# Reshaping an antibody interface against a Methanoculleus DUF2795 protein

The starting design was an antibody Fv modelled against a DUF2795 domain-containing protein from Methanoculleus. Every structure and binding outcome here was computed, and none was measured.

Target sequence: MEVIETALPTAMTNSRIHEYLREAPYPATRQALVDRARKTGAPGDILRALERLPERLYASPDAVIETIGMLV

Starting design: VH: EVQLVESGGGLVQPGGSLRLSCAASGFTISDYAIHWVRQAPGKGLEWVAYIDLDIGSISYADSVKGRFTISADTSKNTAYLQMNSLRAEDTAVYYCARDLSEFLRLFAYWGQGTLVTVSS VL: DIQMTQSPSSLSASVGDRVTITCRASQSIYSFLAWYQQKPGKAPKLLIYSASNLQSGVPSRFSGSRSGTDFTLTISSLQPEDFATYYCQQGLWFSDTPTFGQGTKVEIK

Numbering runs sequentially along each chain. HC and LC mark the binder's heavy and light chains, and residues without either label belong to the target.

The light chain met a largely helical surface, with LC Trp93 against Ile17, Ala49 and Ile68, and LC Tyr30 hydrogen-bonded to His18 and Asp62. HC Asp54 and HC Glu102 formed salt bridges with Arg48 and Arg52, respectively. Each variant was made from, and compared with, the best design so far, called the parent.

## HC G56S and LC N53R

HC Gly56 in CDR-H2 only grazed Leu8 and Pro9, as LC Asn53 in CDR-L2 did Met70. At first pass, these swaps seemed to help predicted binding, and the variant became the parent.

HC Ser56 made no lasting contact, while LC Arg53 lay against Met70. Arginine's long aliphatic stem may suit methionine, though neither swap was tested alone.

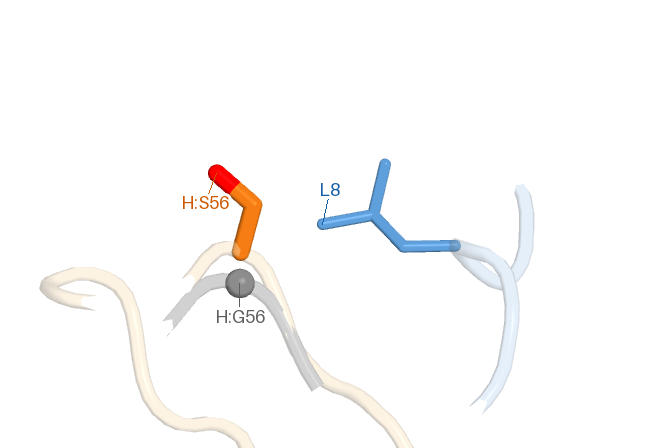
HC G56S near target Leu8, with the old side chain gray, the new one orange and target residues blue. These views use one predicted model apiece and draw its polar contacts as dashes; only those that persist from model to model count as bonds in the text.

## HC I58L and HC E102Q

HC Ile58 rested on Ile4, and HC Glu102 in CDR-H3 was now paired with Arg48. The predicted hold came out about the same, so the parent stayed.

HC Leu58 ran along Glu5 to Ala7 and made a backbone hydrogen bond with Leu8. HC Gln102 still touched Arg48, which gained a salt bridge from HC Asp52, perhaps offsetting the lost charge.

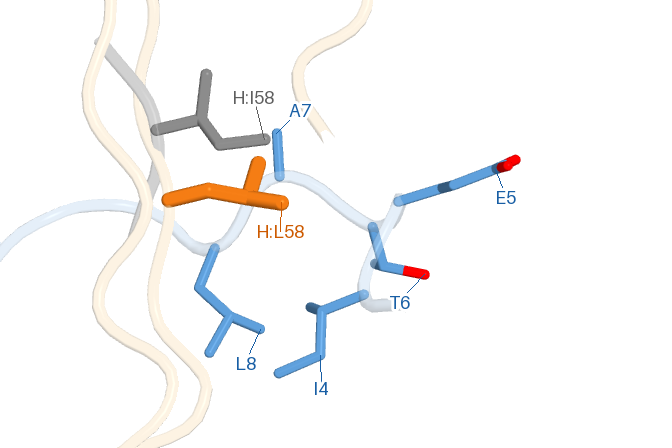
HC I58L with target residues Ile4 through Leu8.

## HC S57R with LC Y30L, Y49V and F94Y

HC Ser57 brushed Leu8, and framework LC Tyr49 brushed Val72. LC Tyr30 in CDR-L1 bonded to His18 and Asp62, while LC Phe94 in CDR-L3 touched Asn14, Ile17 and Ile65. Predicted binding showed a loss relative to the parent, which was retained.

The pose shifted. HC Arg57 paired with Asp45 and LC Tyr94 gained a backbone bond to Asn14, but LC Val49 had no steady partner. LC Leu30 lacked tyrosine's hydrogen bonds, and Arg48 lost its salt bridges to HC Asp54 and HC Glu102. Those polar losses probably outweighed the gains.

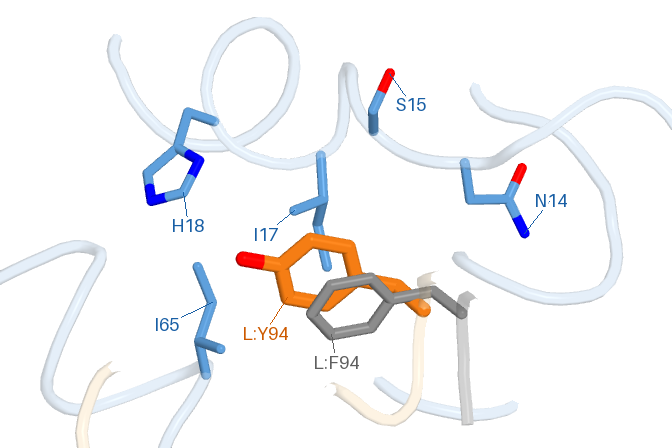
LC F94Y with target Asn14, Ser15, Ile17, His18 and Ile65.

## HC S56M and HC E102W

HC Ser56 had no regular partner, and HC Glu102 formed a salt bridge with Arg48. As a result of these swaps, much predicted affinity was lost, and the variant was dropped.

No reliable complex emerged. Neutral glutamine had been tolerated at HC 102, so added bulk seemed a likelier problem than lost charge.

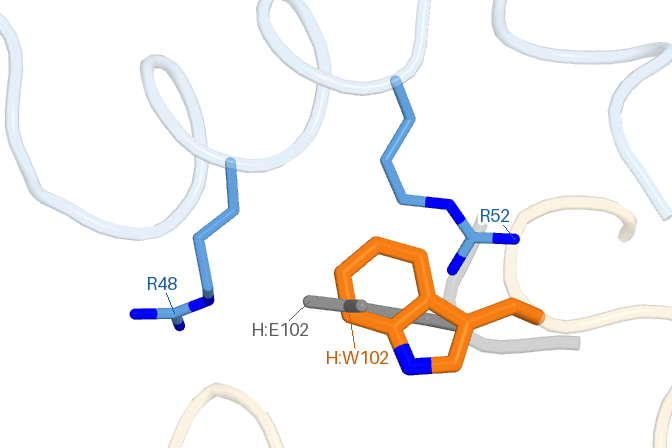
HC E102W with target Arg48 and Arg52.

## LC F32L, Y49N and D96K

LC Phe32 covered Ile65 and Gly69, LC Tyr49 skimmed Val72, and LC Asp96 had no stable contact. Per the model, these swaps probably lowered affinity sharply, so the parent stood.

The binder could not be placed with confidence. Glycine leaves a helix backbone exposed, and a flat ring may have covered Gly69 better than branched leucine could, although the other swaps might also have contributed.

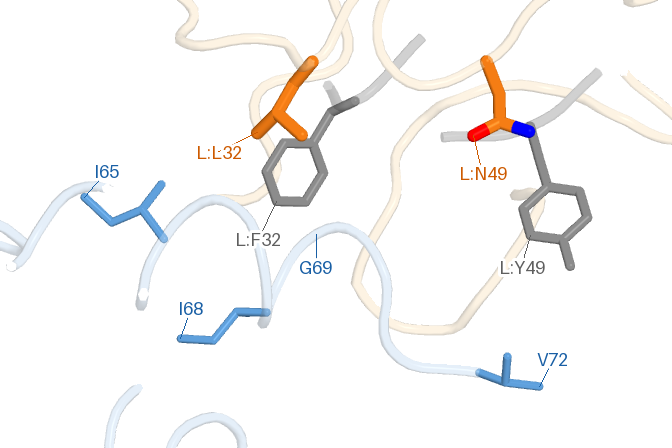
LC F32L and Y49N with target Ile65, Ile68, Gly69 and Val72.

## LC Y30N and LC F32L

These rings lay along one helix, LC Tyr30 over Asp62, Ile65 and Glu66, and LC Phe32 over Ile65 and Gly69. With both replaced, binding was expected to weaken greatly, and neither swap was kept.

The placement was again uncertain. Asparagine can hydrogen-bond, but it probably lacked tyrosine's reach and broad face.

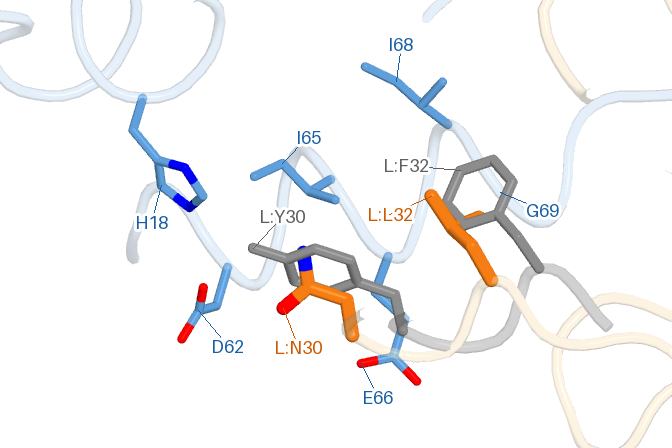
LC Y30N and F32L with target His18, Asp62, Ile65, Glu66, Ile68 and Gly69.

## LC S31V, W93F and F94Y

LC Ser31 hydrogen-bonded to Glu66. LC Trp93 sat among Ile17, Asp45, Ile46, Ala49 and Ile68, with LC Phe94 against Asn14, Ile17 and Ile65. On a first reading, the swaps helped predicted binding greatly, making this the new parent.

In a shifted pose, LC Val31 lay on Gly69 and Met70, and LC Phe93 kept tryptophan's neighbors. LC Tyr94 reached Ile46 and made a backbone bond with Ser15. Arg48 traded HC Glu102 for HC Asp52 as a salt-bridge partner. A smaller ring and a more hydrophobic CDR-L1 may together have seated the binder better.

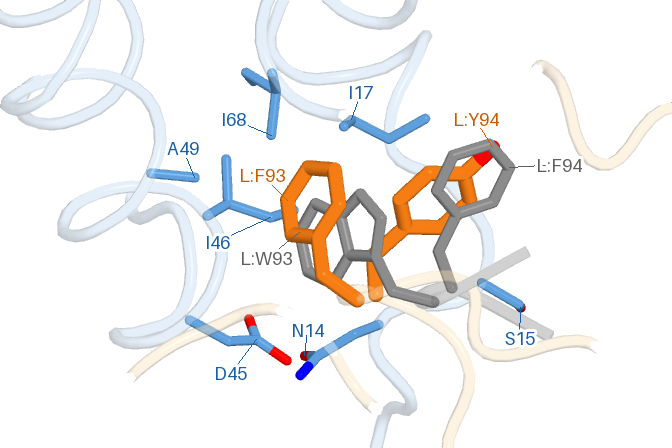
LC W93F and F94Y with target Asn14, Ser15, Ile17, Asp45, Ile46, Ala49 and Ile68.

## LC F32W and LC F93I

LC Phe32 now covered Ile65, Ile68 and Gly69, while LC Phe93 occupied the patch between Ile17, Ala49 and Ile68. The predicted effect was a much looser hold, and the parent remained.

No dependable pose was found. Tryptophan may have crowded the helix, or isoleucine may have underfilled the patch.

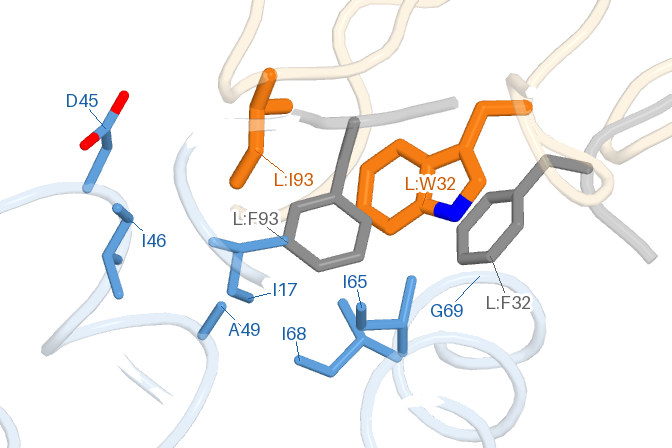
LC F93I and F32W with target Ile17, Asp45, Ile46, Ala49, Ile65, Ile68 and Gly69.

## LC F93L and LC Y94I

Both original rings touched Ile17 and Ile46, and LC Tyr94 also met Asn14 and Ser15. Computed binding fell below the parent's, so the variant was set aside.

The pose moved, leaving LC Leu93 only glancing contacts and LC Ile94 against Asp45. Hydrophobicity alone seemed insufficient here without the reach of the rings.

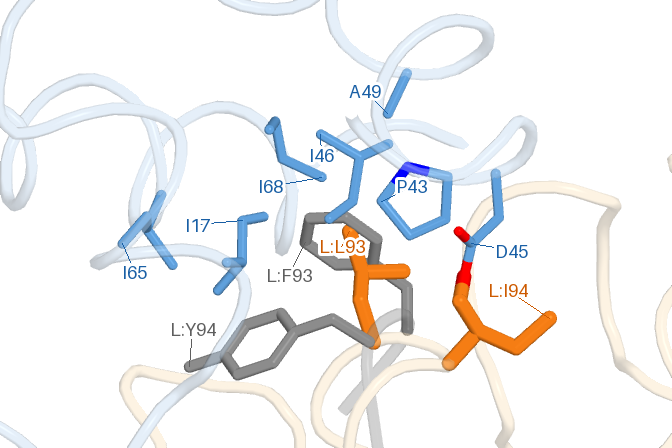
LC Y94I and F93L with target Ile17, Pro43, Asp45, Ile46, Ala49, Ile65 and Ile68.

## LC S50D, F93W and Y94K

LC Ser50 hydrogen-bonded to the Gly69 backbone, while LC Phe93 and LC Tyr94 shared Ile17 and Ile46. These swaps cost a great deal of predicted affinity and were discarded.

The model settled on no clear arrangement. Tryptophan had been accommodated in the starting design, so suspicion fell more on the new charges: aspartate cannot normally donate a hydrogen bond to a carbonyl, and lysine's charge suits isoleucine neighbors poorly.

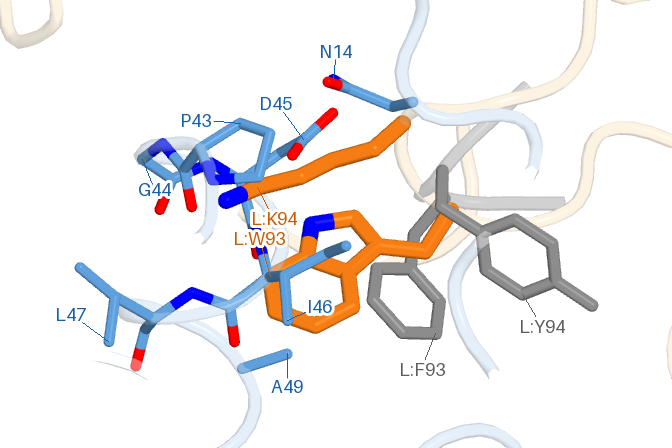
LC F93W and Y94K, laid onto the parent's pose, with target Asn14, Pro43 through Leu47, and Ala49.

## HC I55V and LC F32H

HC Ile55 lay against Gly44, Asp45 and Arg48, and LC Phe32 against Ile65, Ile68 and Gly69. The model suggested much lower affinity, leaving the parent in place.

HC Val55 kept the same partners. LC His32 hydrogen-bonded to the Ile65 and Gly69 backbones, but the pose shifted and LC Tyr94 lost Asn14. The new bonds may not have repaid the cost of burying a polar ring.

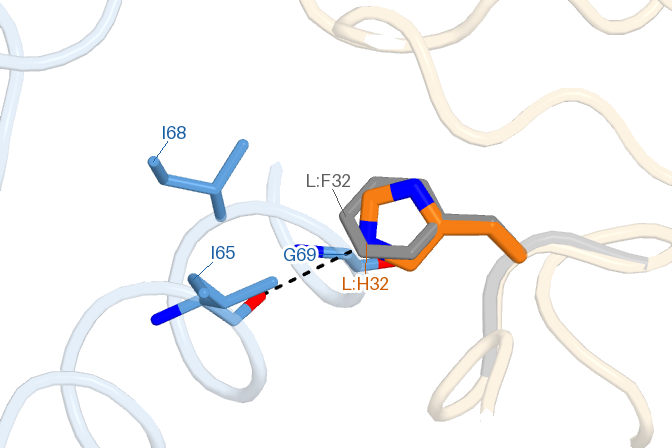
LC F32H with target Ile65, Ile68 and Gly69, the parent laid onto the new pose.

## HC F103L and L104P with LC Y30W and S50Y

HC Phe103 touched Arg52, Ile68 and Leu71, and HC Leu104 lightly brushed Ile68, Gly69 and Leu71. LC Tyr30 bonded to His18 and Asp62, and LC Ser50 to Gly69. With all four replaced, binding was predicted to weaken severely, and none was carried forward.

Without a trustworthy pose, the cause stayed open. Larger light-chain rings could have crowded the helix, and proline could have distorted CDR-H3.

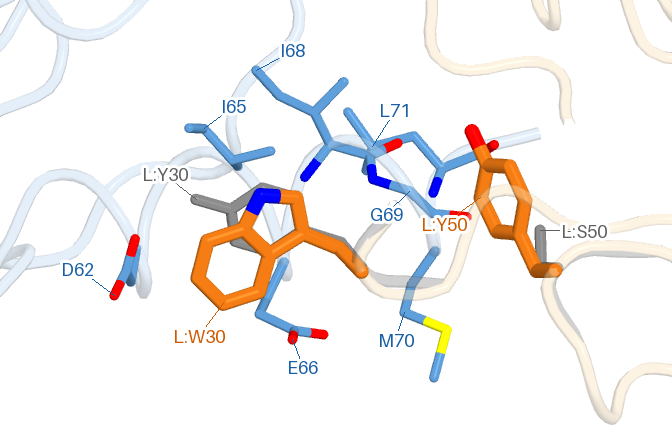
LC Y30W and S50Y, laid onto the parent's pose, with target Asp62, Ile65, Glu66 and Ile68 through Leu71.

## HC E102V and LC D96S

HC Glu102 had a backbone hydrogen bond to Arg48 and a salt bridge with Arg52, while LC Asp96 just reached Thr13. This pair seemed to help predicted binding and became the parent.

HC Val102 rested against Arg48, and LC Ser96 grazed Met12 and Asn14. The contacts did not readily explain the gain, but the salt bridge appeared dispensable.

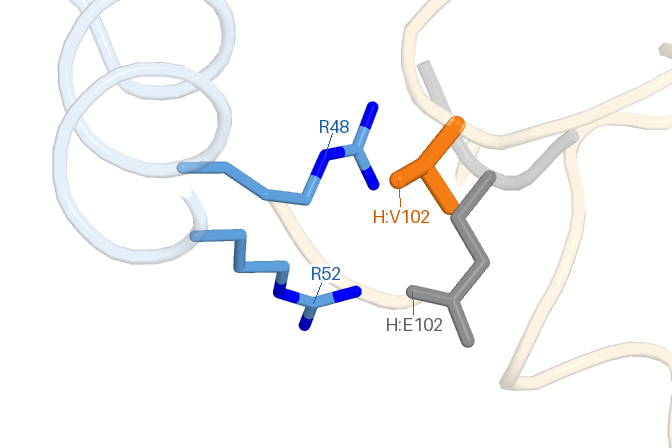
HC E102V with target Arg48 and Arg52, the earlier parent laid onto the new pose.

## HC I55V, S57I and F103L with LC S96R

HC Ile55 touched Gly44, Asp45 and Arg48, and HC Phe103 spanned Ala49, Arg52, Ile68, Leu71 and Val72. HC Ser57 was marginally near Leu8, as LC Ser96 was near Met12 and Asn14. The modelled hold grew tighter, and all four swaps were adopted.

LC Arg96 touched Thr13 and formed a salt bridge with Asp45, which HC Ile57 also reached. HC Val55 and HC Leu103 kept all or most of the old partners, and HC Val102 gained a backbone bond to Arg48. Fuller engagement of Asp45 plausibly helped. HC I55V and F103L had each appeared in rejected variants, a reminder that a group's outcome need not apply to every member.

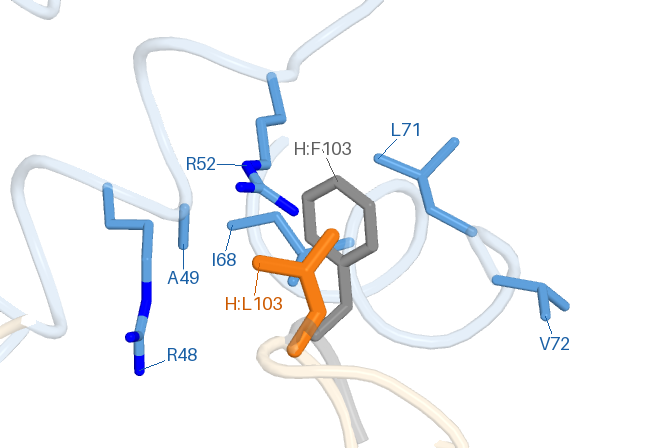
HC F103L with target Arg48, Ala49, Arg52, Ile68, Leu71 and Val72.

## LC F93Y and LC S95D

LC Phe93 still lay among Ile17, Asp45, Ile46, Ala49 and Ile68, while LC Ser95 had no consistent contact. Predicted binding was weaker than the parent's, and the swaps were left behind.

LC Tyr93 hydrogen-bonded to Arg48 but lost the isoleucines, and LC Asp95 only skimmed Ala11, Asn14 and Ser15. The hydroxyl may have drawn the ring out of its hydrophobic seat.

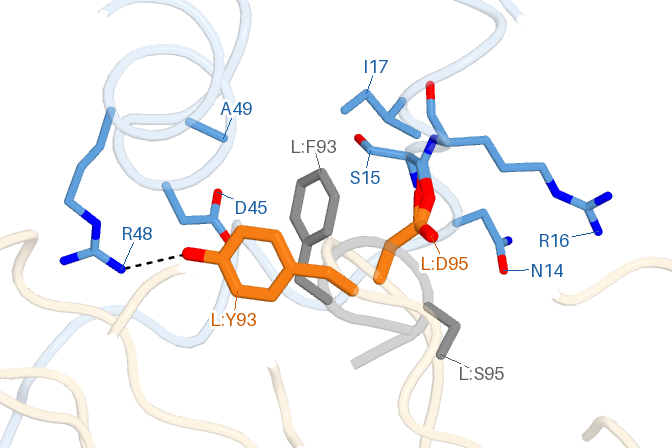
LC F93Y and S95D with target Asn14 through Ile17, Asp45, Arg48 and Ala49.

## HC D54P, I58P, L103P and L104V

HC Asp54 paired with Arg48, and HC Ile58 grazed Leu8 and Pro9. HC Leu103 touched Ala49, Arg52, Ile68 and Leu71, with HC Leu104 on Gly69. Computed affinity dropped steeply, so the parent was kept.

HC Pro54 touched Arg48 without a salt bridge, HC Pro58 had no steady contact, HC Pro103 retained only Ala49 and Ile68, and HC Val104 made faint contacts. Lost charge, shorter reach and constrained loops could all have contributed.

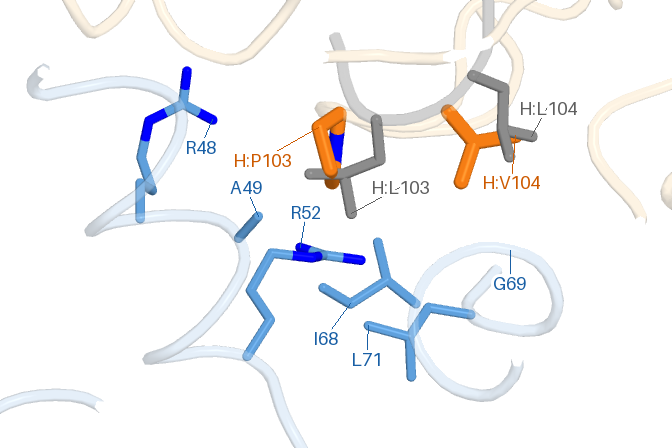
HC L103P and L104V with target Arg48, Ala49, Arg52, Ile68, Gly69 and Leu71.

## HC L104K and LC F93I

HC Leu104 rested on Gly69, and LC Phe93 filled the patch around Ile17, Ala49 and Ile68. The model indicated that these swaps probably lowered affinity, and the parent stood.

HC Lys104 hydrogen-bonded to the Leu71 backbone, and LC Ile93 made a backbone bond to Arg16. Both gave up their packing, and LC Tyr94 lost Ile46. Polar bonds again seemed a poor exchange for hydrophobic cover.

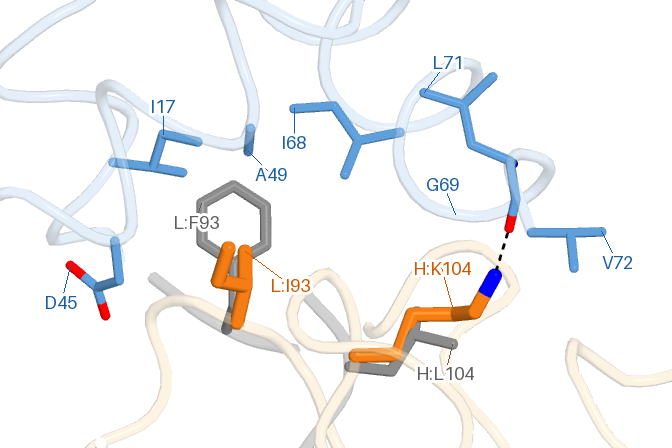
LC F93I and HC L104K with target Ile17, Asp45, Ala49, Ile68, Gly69, Leu71 and Val72.

## What this target wants from a binder

The overall best design carried HC I55V, G56S, S57I, E102V and F103L, with LC S31V, N53R, W93F, F94Y and D96R. It was predicted to bind far better than the start, with a confidently modelled interface.

Final design: VH: EVQLVESGGGLVQPGGSLRLSCAASGFTISDYAIHWVRQAPGKGLEWVAYIDLDVSIISYADSVKGRFTISADTSKNTAYLQMNSLRAEDTAVYYCARDLSVLLRLFAYWGQGTLVTVSS VL: DIQMTQSPSSLSASVGDRVTITCRASQSIYVFLAWYQQKPGKAPKLLIYSASRLQSGVPSRFSGSRSGTDFTLTISSLQPEDFATYYCQQGLFYSRTPTFGQGTKVEIK

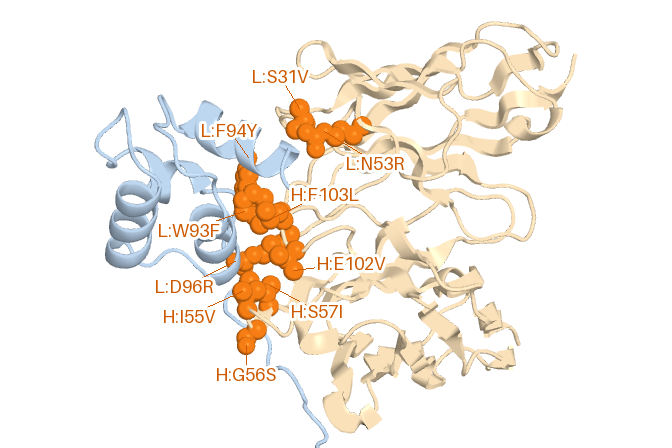
The final complex, with the target pale blue, the binder pale orange and side chains differing from the start as orange spheres.

Because swaps always came in groups, preferences at single positions remain inferences. The predictions favored an aromatic light-chain core: LC Phe93 among Ile17, Ile46, Ala49 and Ile68, LC Tyr94 beside it, LC Phe32 over Gly69, and LC Tyr30 bonding to His18 and Asp62. Around that core they favored aliphatic side chains at LC 31 and HC 55, 57 and 102 to 104, and a small hydrogen-bonding serine at LC 50.

Charge was favored where it had a partner: HC Asp52 and HC Asp54 with Arg48, LC Arg96 with Asp45, and framework LC Arg66 with Glu66. The predictions argued against replacing LC Tyr30 or LC Phe32, putting aliphatic or polar side chains at LC 93, adding prolines to the contacting heavy-chain loops, and trading hydrophobic packing for isolated hydrogen bonds.